The target was the chemotaxis protein CheX from an unclassified Ammoniphilus, possibly a single domain of it.

Target sequence: MTISGKNADIVETLFHVVPSVIPFPVSLQQPISLIPSILQPEWGVLIGITGDIRGRLLVKGTSQTFGLLGQNLFGMTLEGPMLESFTGEFGNMIAGNLSAHIYQLGFTIDITPPTLMMGESNFQDSDHGFSIPIEIEQVGNMDIAWLLHK

Starting minibinder sequence: MSEEEKEKKKKKLKNYIIMGMRLLKKIFEIIKEGDDDGDDYDEDDEKLMKQADNLIKRLEKLLQ

Predicted starting complex, target first:
Amino acid sequence: MTISGKNADIVETLFHVVPSVIPFPVSLQQPISLIPSILQPEWGVLIGITGDIRGRLLVKGTSQTFGLLGQNLFGMTLEGPMLESFTGEFGNMIAGNLSAHIYQLGFTIDITPPTLMMGESNFQDSDHGFSIPIEIEQVGNMDIAWLLHK
Amino acid sequence: MSEEEKEKKKKKLKNYIIMGMRLLKKIFEIIKEGDDDGDDYDEDDEKLMKQADNLIKRLEKLLQ
């Protein structure tokens, strides 16, 4: 998949940021096209990015993968409101570090509060963007997606 | 260990301490919201307090 312009800066930034914020071995794969399963997350967090670079960052997995991540990080059984809070904070951590790295590249962006994706979510009208599949040791698979609207 | 690697580890640690502190705050917010004018300490609050204690111990260990 060929990615150019400011979207290539987002890809480069994610390749730096994701390993820097996850304290377990993590594998990032090359970006792929958005597929329907990425656009219908069972569990995840969506963060809007505005300013010099615009789009939406989606961190997608299952409630089980986010639960294992939090349990391995903090030794907590995460469910209900605590899992929701952890999911949001994890998304915030990725987006905040992405914003800081983008600033070092000479761009200024703002991030929105996180929107939790729990069950039926529909991004069927997003036909531009990419996903970076990741595997986190002892946690499982997630997708970090960059969504362009229109 | 190089100075660059030490700095990266410090940034990871800072990220996790901040996240852990926010989760701790959330635990107490949940307890407070469930504890209006009632006098009853329920089983859910006890589980949350146990999780708060474990989280504090985990964060203290990280700050060693």
């Amino acid at each position: 998949m060929t990615i150019s312009g400011k979207n290539a800066d987002i890809v480069e930034t994610l390749f730096h940021v994701v390993p820097s914020v996850i304290p377990f071995p993590v594998s990032l794969q090359q970006p792929i096209s958005l597929i329907p399963s990425i656009l219908q997350p069972e569990w995840g967090v969506l963060i809007g990015i505005t300013g010099d670079i615009r789009g939406r960052l989606l961190v997608k997995g299952t409630s089980q993968t986010f639960g294992l991540l939090g349990q391995n990080l903090f030794g907590m059984t995460l469910e209900g409101p605590m899992l929701e809070s952890f999911t949001g904070e994890f998304g915030n951590m990725i987006a905040g570090n992405l914003s800081a790295h983008i600033y070092q590249l000479g761009f200024t962006i703002d991030i929105t509060p996180p929107t939790l994706m729990m069950g039926e979510s529909n991004f069927q009208d997003s036909d531009h963007g990419f996903s970076i599949p990741i595997e986190i040791e002892q946690v499982g698979n997630m997708d970090i997606a960059w969504l362009l609207h229109k | 260990m190089s100075e660059e690697e030490k700095e990266k580890k410090k940034k990871k640690l800072k990220n996790y301490i901040i996240m852990g502190m926010r989760l701790l705050k959330k635990i107490f917010e949940i307890i407070k919201e469930g504890d209006d004018d009632g006098d009853d300490y329920d089983e859910d609050d006890e589980k949350l307090m146990k999780q708060a204690d474990n989280l504090i111990k985990r964060l203290e260990k990280l700050l060693q």

Nothing was tested at the bench, so all structures and effects on binding are computed predictions.

The first trial put glutamate in place of Met19 and leucine in place of Arg22, both in the binder's first helix, and predicted binding fell sharply from that of the starting design. The variant could not be placed reliably on the target. Met19 had rested against target Phe74, Phe86, Glu89, Phe90 and Met93, and Arg22 had formed a salt bridge with Glu89. A negative charge in this largely hydrophobic patch was a likely liability, although the mutations were not separated.

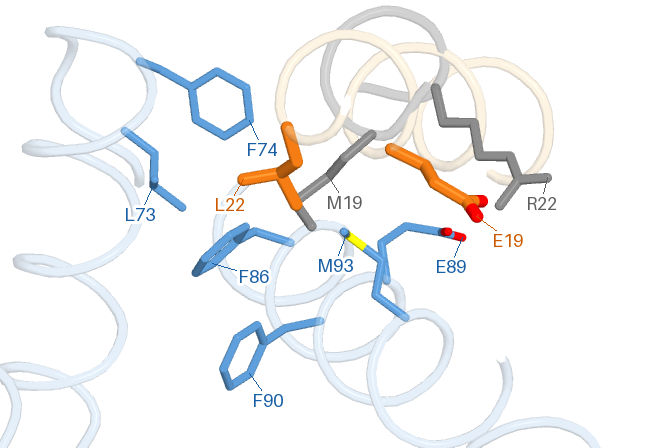
Glutamate at binder position 19 and leucine at 22 near target Phe74, Phe86, Glu89 and Met93, with old side chains gray, new ones orange and target residues blue. In every panel, a dashed line is a polar contact in that particular model; the description keeps to bonds found in a majority of the models.

Aspartate in place of binder Lys12, with tyrosine in place of Leu59 in the second helix, seemed to hurt predicted binding. No dependable complex emerged. Lys12 had touched target Ser20 and hydrogen-bonded to the backbone of Pro19, whereas Leu59 had only grazed Phe74. Either the charge reversal or the added bulk could have been responsible.

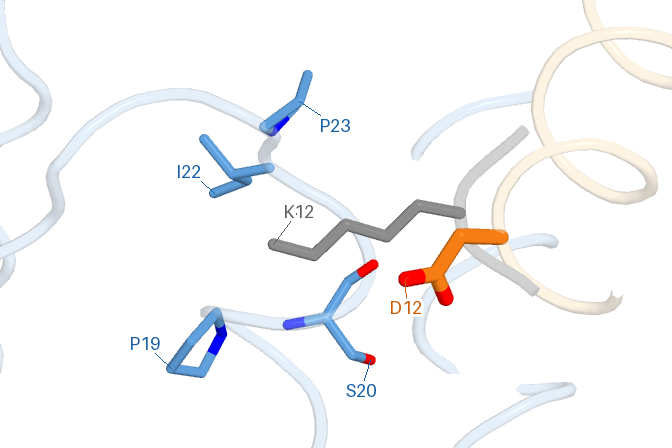
Aspartate in place of binder Lys12, near target Pro19, Ser20 and Pro23.

The variant with glutamate in place of binder Gly20 was predicted to be impaired, and its position on the target was uncertain. The glycine had lain just within reach of target Phe74, where there may have been little room for a charged side chain.

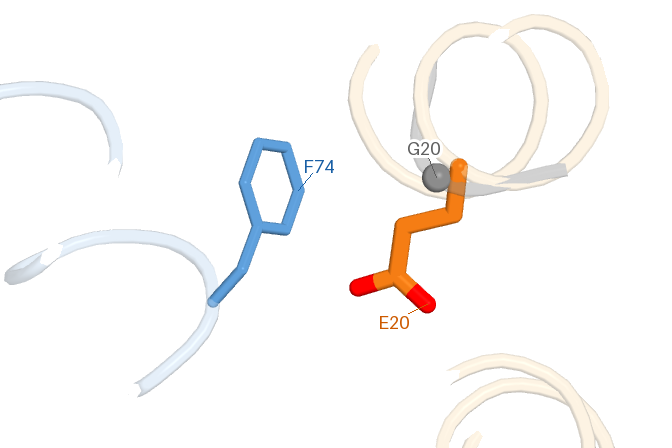
Glutamate in place of binder Gly20, beside target Phe74.

Phenylalanine in place of Met19 and tyrosine in place of Leu48 on the binder raised predicted binding greatly. Phe19 kept the methionine's contacts and also reached target Leu73, plausibly filling the aromatic patch more completely. In the second helix, Tyr48 settled against target Met82, which the leucine had only brushed. Binder Asn15 gained hydrogen bonds to target Ser20 and Asn97, while the salt bridge from binder Arg22 was among the contacts lost. Both mutations were carried forward in the best design so far.

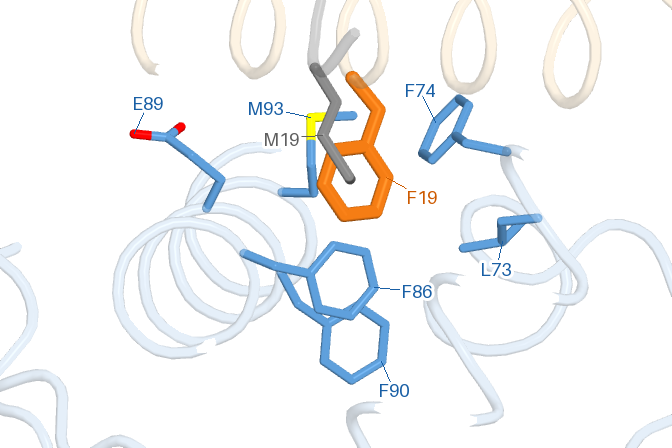
Phenylalanine in place of binder Met19, among target Leu73, Phe74, Phe86, Phe90 and Met93.

Lysine in place of binder Leu23 appeared to do severe harm to predicted binding and left no reliable binding arrangement. The leucine, one helical turn from Phe19, had contacted target Phe74, Phe86 and Glu89. The nearby glutamate apparently could not compensate for placing a charge against the aromatic rings.

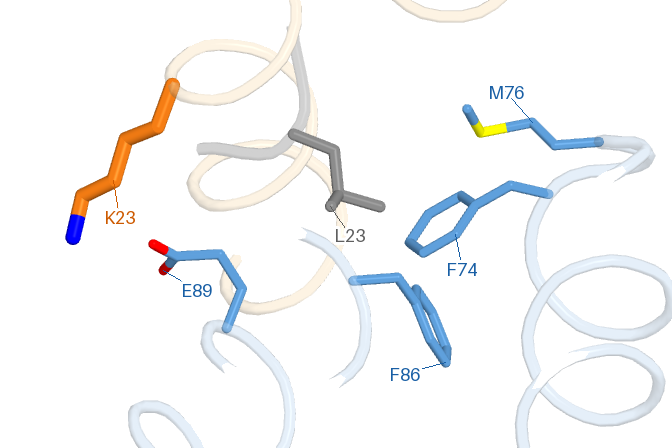
Lysine in place of binder Leu23, overlaid on the earlier design's pose near target Phe74, Phe86 and Glu89.

With leucine in place of binder Phe19, modelled binding was impaired. The smaller side chain no longer reached target Leu73 or Phe90. Binder Asn15 also lost its hydrogen bonds to target Ser20, and the return of the salt bridge between binder Arg22 and target Glu89 did not make up the difference. This single mutation supported the value of a large ring at position 19.

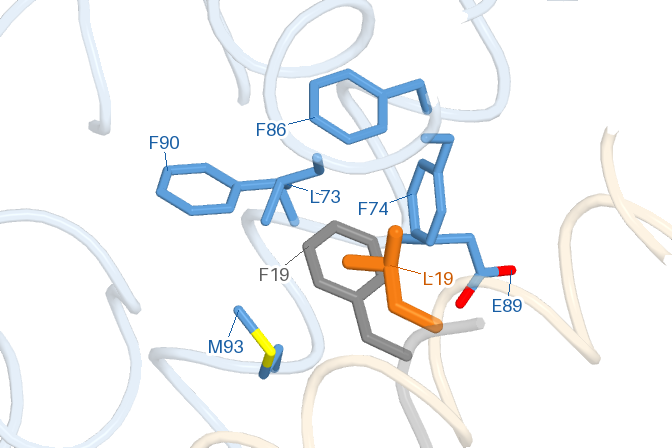
Leucine in place of binder Phe19, among target Leu73, Phe74, Phe86 and Phe90.

Arginine in place of Ile18 on the binder brought predicted binding far below that of the best design so far. Both residues lay against target Met93, and the variant gained polar contacts elsewhere while losing a hydrogen bond from binder Asn15 to target Ser20. These changes did not explain so large a drop, although a charged group may have suited the methionine surface poorly.

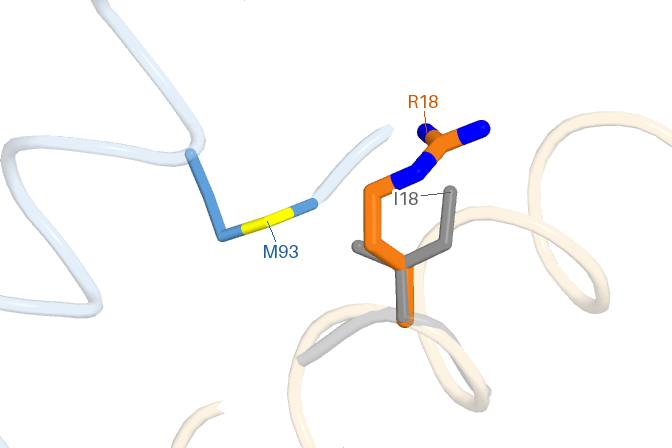
Arginine in place of binder Ile18, beside target Met93.

Phenylalanine in place of binder Ile18, together with serine in place of Lys26, seemed to matter little for predicted binding, and neither was kept. Phe18 preserved a hydrophobic contact with target Met93. Ser26 gave up the lysine's salt bridge with target Glu89 and made only glancing contact there and at Ser85. Binder Arg22 paired with Glu89 instead, which may have covered the loss.

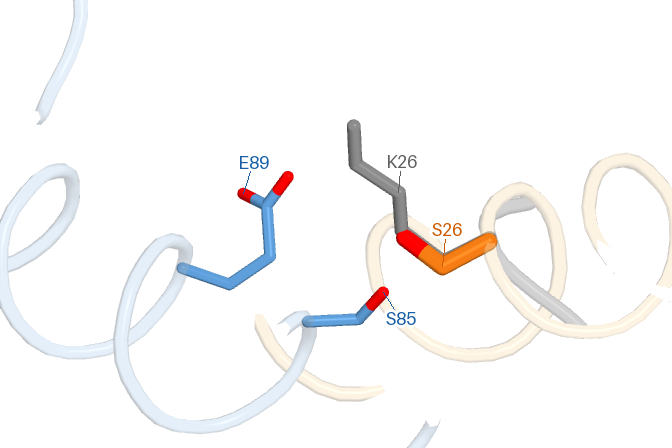
Serine in place of binder Lys26, near target Ser85 and Glu89.

Expected binding was impaired in the variant with serine in place of Arg58, in the binder's second helix. Like the arginine, the serine touched target Phe74 and hydrogen-bonded to its backbone. The contacts therefore offered no explanation, though a small polar side chain might have covered the ring less well.

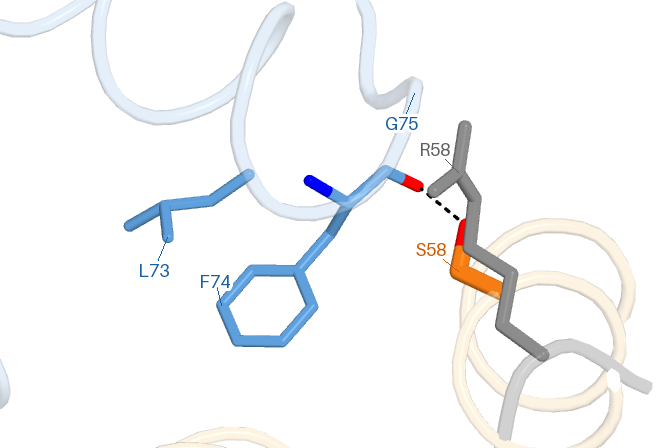
Serine in place of binder Arg58, near target Leu73, Phe74 and Gly75.

Tyrosine in place of Leu55 on the binder lowered predicted binding. The leucine had rested on target Phe74, but the tyrosine found no lasting contact. Binder Arg58 lost its hydrogen bond to Phe74, and binder Lys47 its salt bridge with target Glu79, suggesting that the larger ring had disturbed the seating of the second helix.

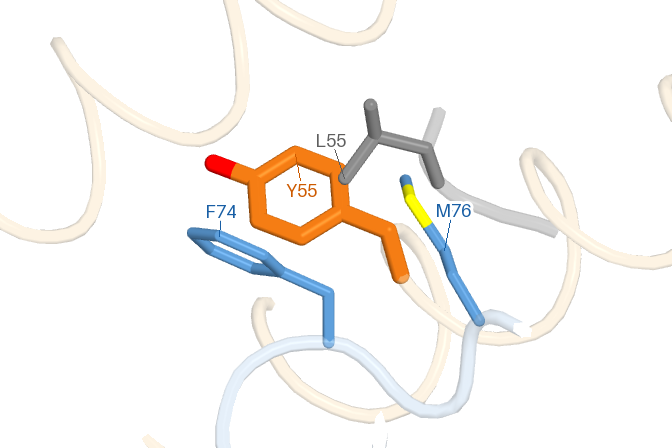
Tyrosine in place of binder Leu55, near target Phe74 and Met76.

Aspartate in place of Ile27, in the binder's first helix, seemed to damage predicted binding badly. The isoleucine had lain against target Met82, and without it no credible complex was obtained. A short, charged side chain was probably a poor partner for the nonpolar methionine.

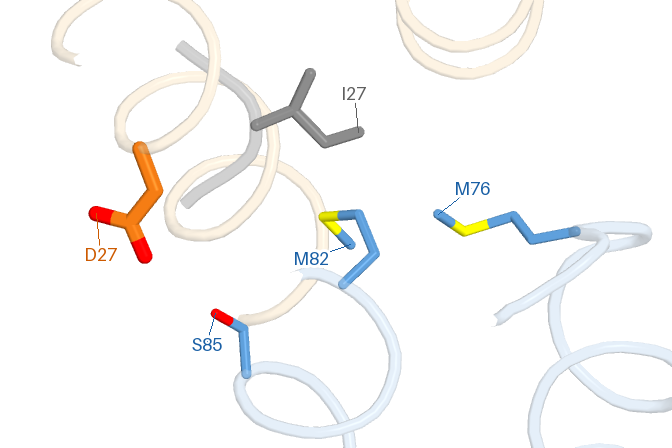
Aspartate in place of binder Ile27, overlaid on the earlier design's pose near target Met76, Met82 and Ser85.

The variant with isoleucine in place of binder Tyr16 and tryptophan in place of Arg22 was predicted to be heavily impaired. Tyr16 had contacted target Leu73 and Phe74 and hydrogen-bonded to the Leu73 backbone, whereas Ile16 touched only Pro23. Trp22 left target Met93 and lay against Ser85, Phe86 and Glu89, while binder Leu23 lost Phe86 and Glu89. The first helix may have shifted, but neither mutation could be singled out.

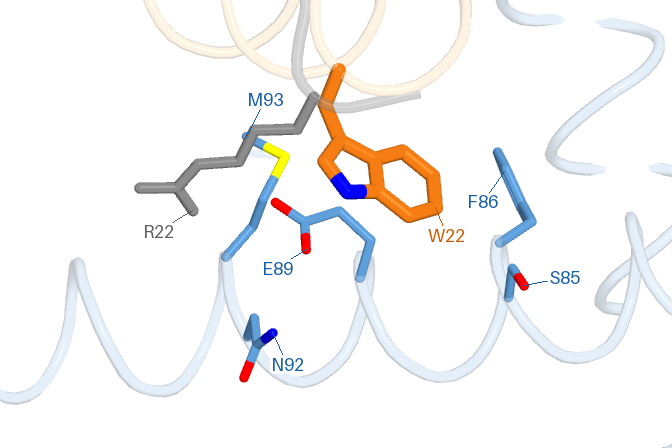
Tryptophan in place of binder Arg22, near target Ser85, Phe86, Glu89 and Met93.

Leucine in place of Phe19 and valine in place of Ile30 on the binder sent predicted binding far down. Leu19 again failed to reach target Leu73 and Phe90, and Val30 lost the isoleucine's hold on Pro81 and Met82. Because Leu19 alone had cost less, the shorter side chain at position 30 probably added to the damage.

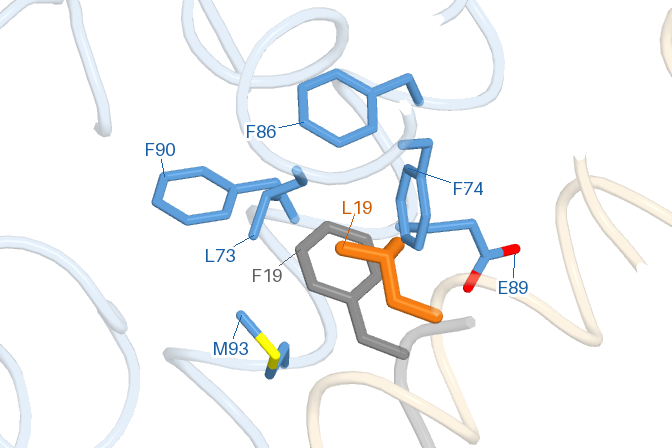
Leucine in place of binder Phe19, near target Leu73, Phe86, Phe90 and Met93.

Valine in place of binder Arg58 appeared to help predicted binding. It stayed against target Phe74 without the arginine's backbone hydrogen bond, and binder Tyr16 gained contact with target Pro23. Since serine had kept that bond and fared worse, nonpolar contact with the ring seemed the more useful feature. Val58 joined Phe19 and Tyr48 in the best design so far.

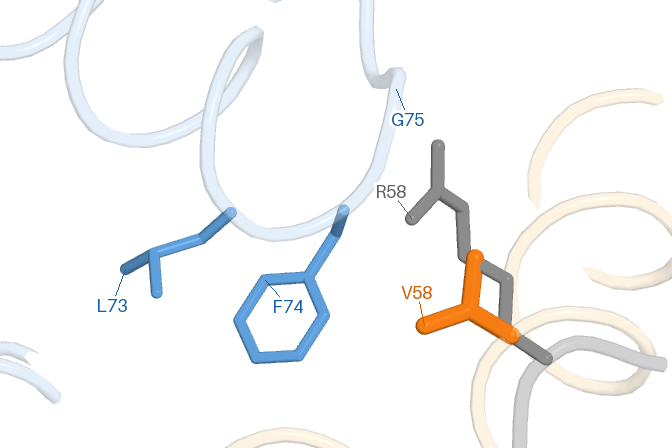
Valine in place of binder Arg58, near target Leu73, Phe74 and Gly75.

Modelled binding was essentially unchanged with glutamine in place of binder Lys12 and phenylalanine in place of Ile30. Gln12 kept contact with target Ser20, reached Pro23 and hydrogen-bonded to the Pro19 backbone. Phe30 added target Ser85 to Pro81 and Met82, while binder Lys47 lost its salt bridge. The extra contacts brought no net benefit, and neither mutation was retained.

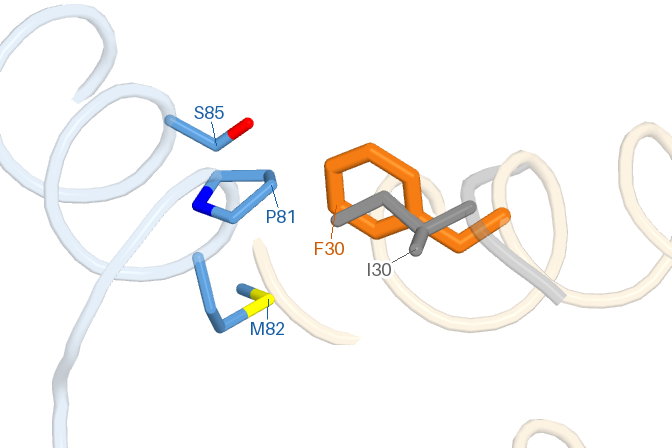
Phenylalanine in place of binder Ile30, near target Pro81, Met82 and Ser85.

Phenylalanine in place of Tyr16 and arginine in place of Lys47 on the binder reduced predicted binding. Phe16 still touched target Leu73 and Phe74 but lost Pro23 and, lacking a hydroxyl, the hydrogen bond to Leu73. Arg47 did not maintain the lysine's salt bridge with target Glu79, and binder Val58 came away from Phe74. Either conservative mutation could have contributed.

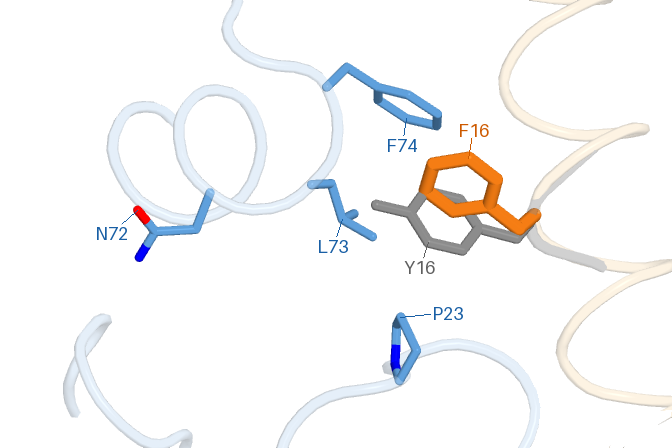
Phenylalanine in place of binder Tyr16, near target Pro23, Leu73 and Phe74.

Alanine in place of binder Ile27 seemed to hurt predicted binding severely. It still touched target Met82, but binder Asn15, well along the helix, lost its hydrogen bonds to target Ser20 and Asn97. Together with the aspartate result, this suggested that position 27 needed hydrophobic bulk to seat the helix.

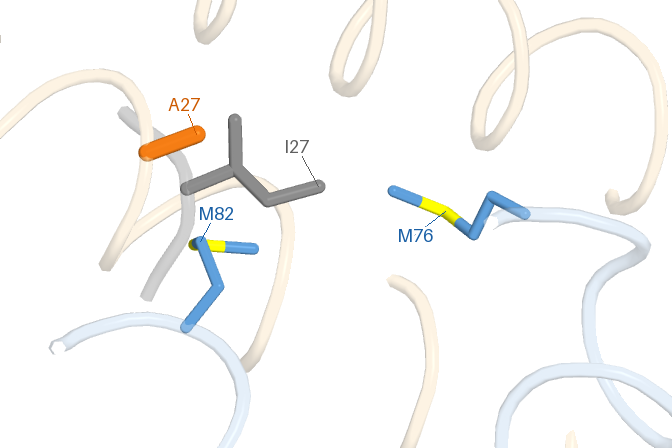
Alanine in place of binder Ile27, near target Met76 and Met82.

The variant with phenylalanine in place of binder Tyr16 and alanine in place of Lys57 was predicted to be greatly impaired. Phe16 kept its contacts with target Pro23, Leu73 and Phe74 but lacked the hydrogen bond, while neither residue at position 57 steadily touched the target. The missing hydroxyl was a plausible cause, although an indirect effect of Ala57 could not be excluded.

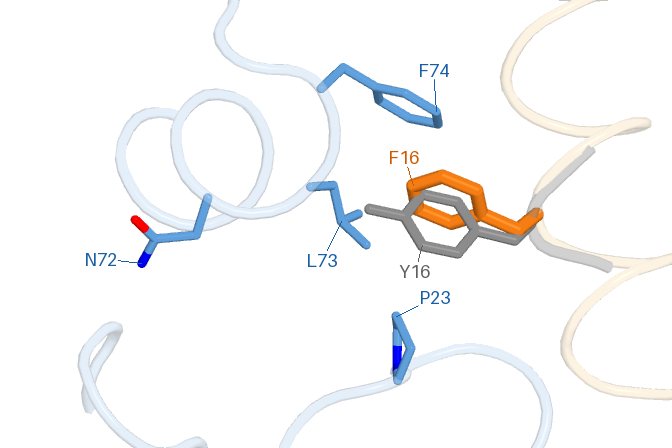
Phenylalanine in place of binder Tyr16, with target Pro23, Asn72, Leu73 and Phe74.

The best design overall carried phenylalanine in place of Met19, tyrosine in place of Leu48 and valine in place of Arg58. Its interface was modelled with confidence, and its predicted binding was far better than that of the starting design.

Final sequence: MSEEEKEKKKKKLKNYIIFGMRLLKKIFEIIKEGDDDGDDYDEDDEKYMKQADNLIKVLEKLLQ

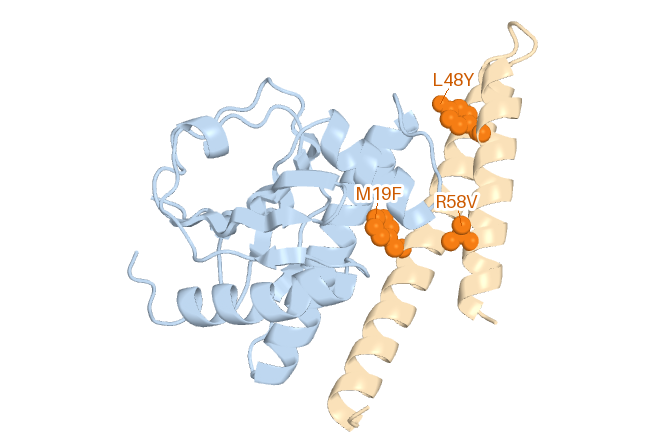
The whole final complex, with the target pale blue, the binder pale orange and the side chains that differ from the start as orange spheres.

The predictions favored a hydrophobic face against target Leu73, Phe74, Phe86, Phe90 and Met93. On the binder's first helix, this meant phenylalanine at 19, leucine at 23, a nonpolar residue at 18 and glycine rather than glutamate at 20. On the second, it meant the compact Leu55 and Val58 against target Phe74. Around target Met82, they favored binder Ile27 and a hydrophobic residue larger than valine at 30, alongside Tyr48, whose separate contribution was untested.

Among polar contacts, the predictions favored retaining the hydrogen bonds from binder Asn15 to target Ser20 and Asn97, and from binder Tyr16 to the target's Leu73 backbone, although Tyr16 was never changed alone. An added salt bridge to target Glu89 was no sign of improvement. The changes to avoid were charges at binder positions 18, 20, 23, 27 and probably 19, smaller side chains at 19, 27 and 30, a bulky ring at 55 and serine at 58.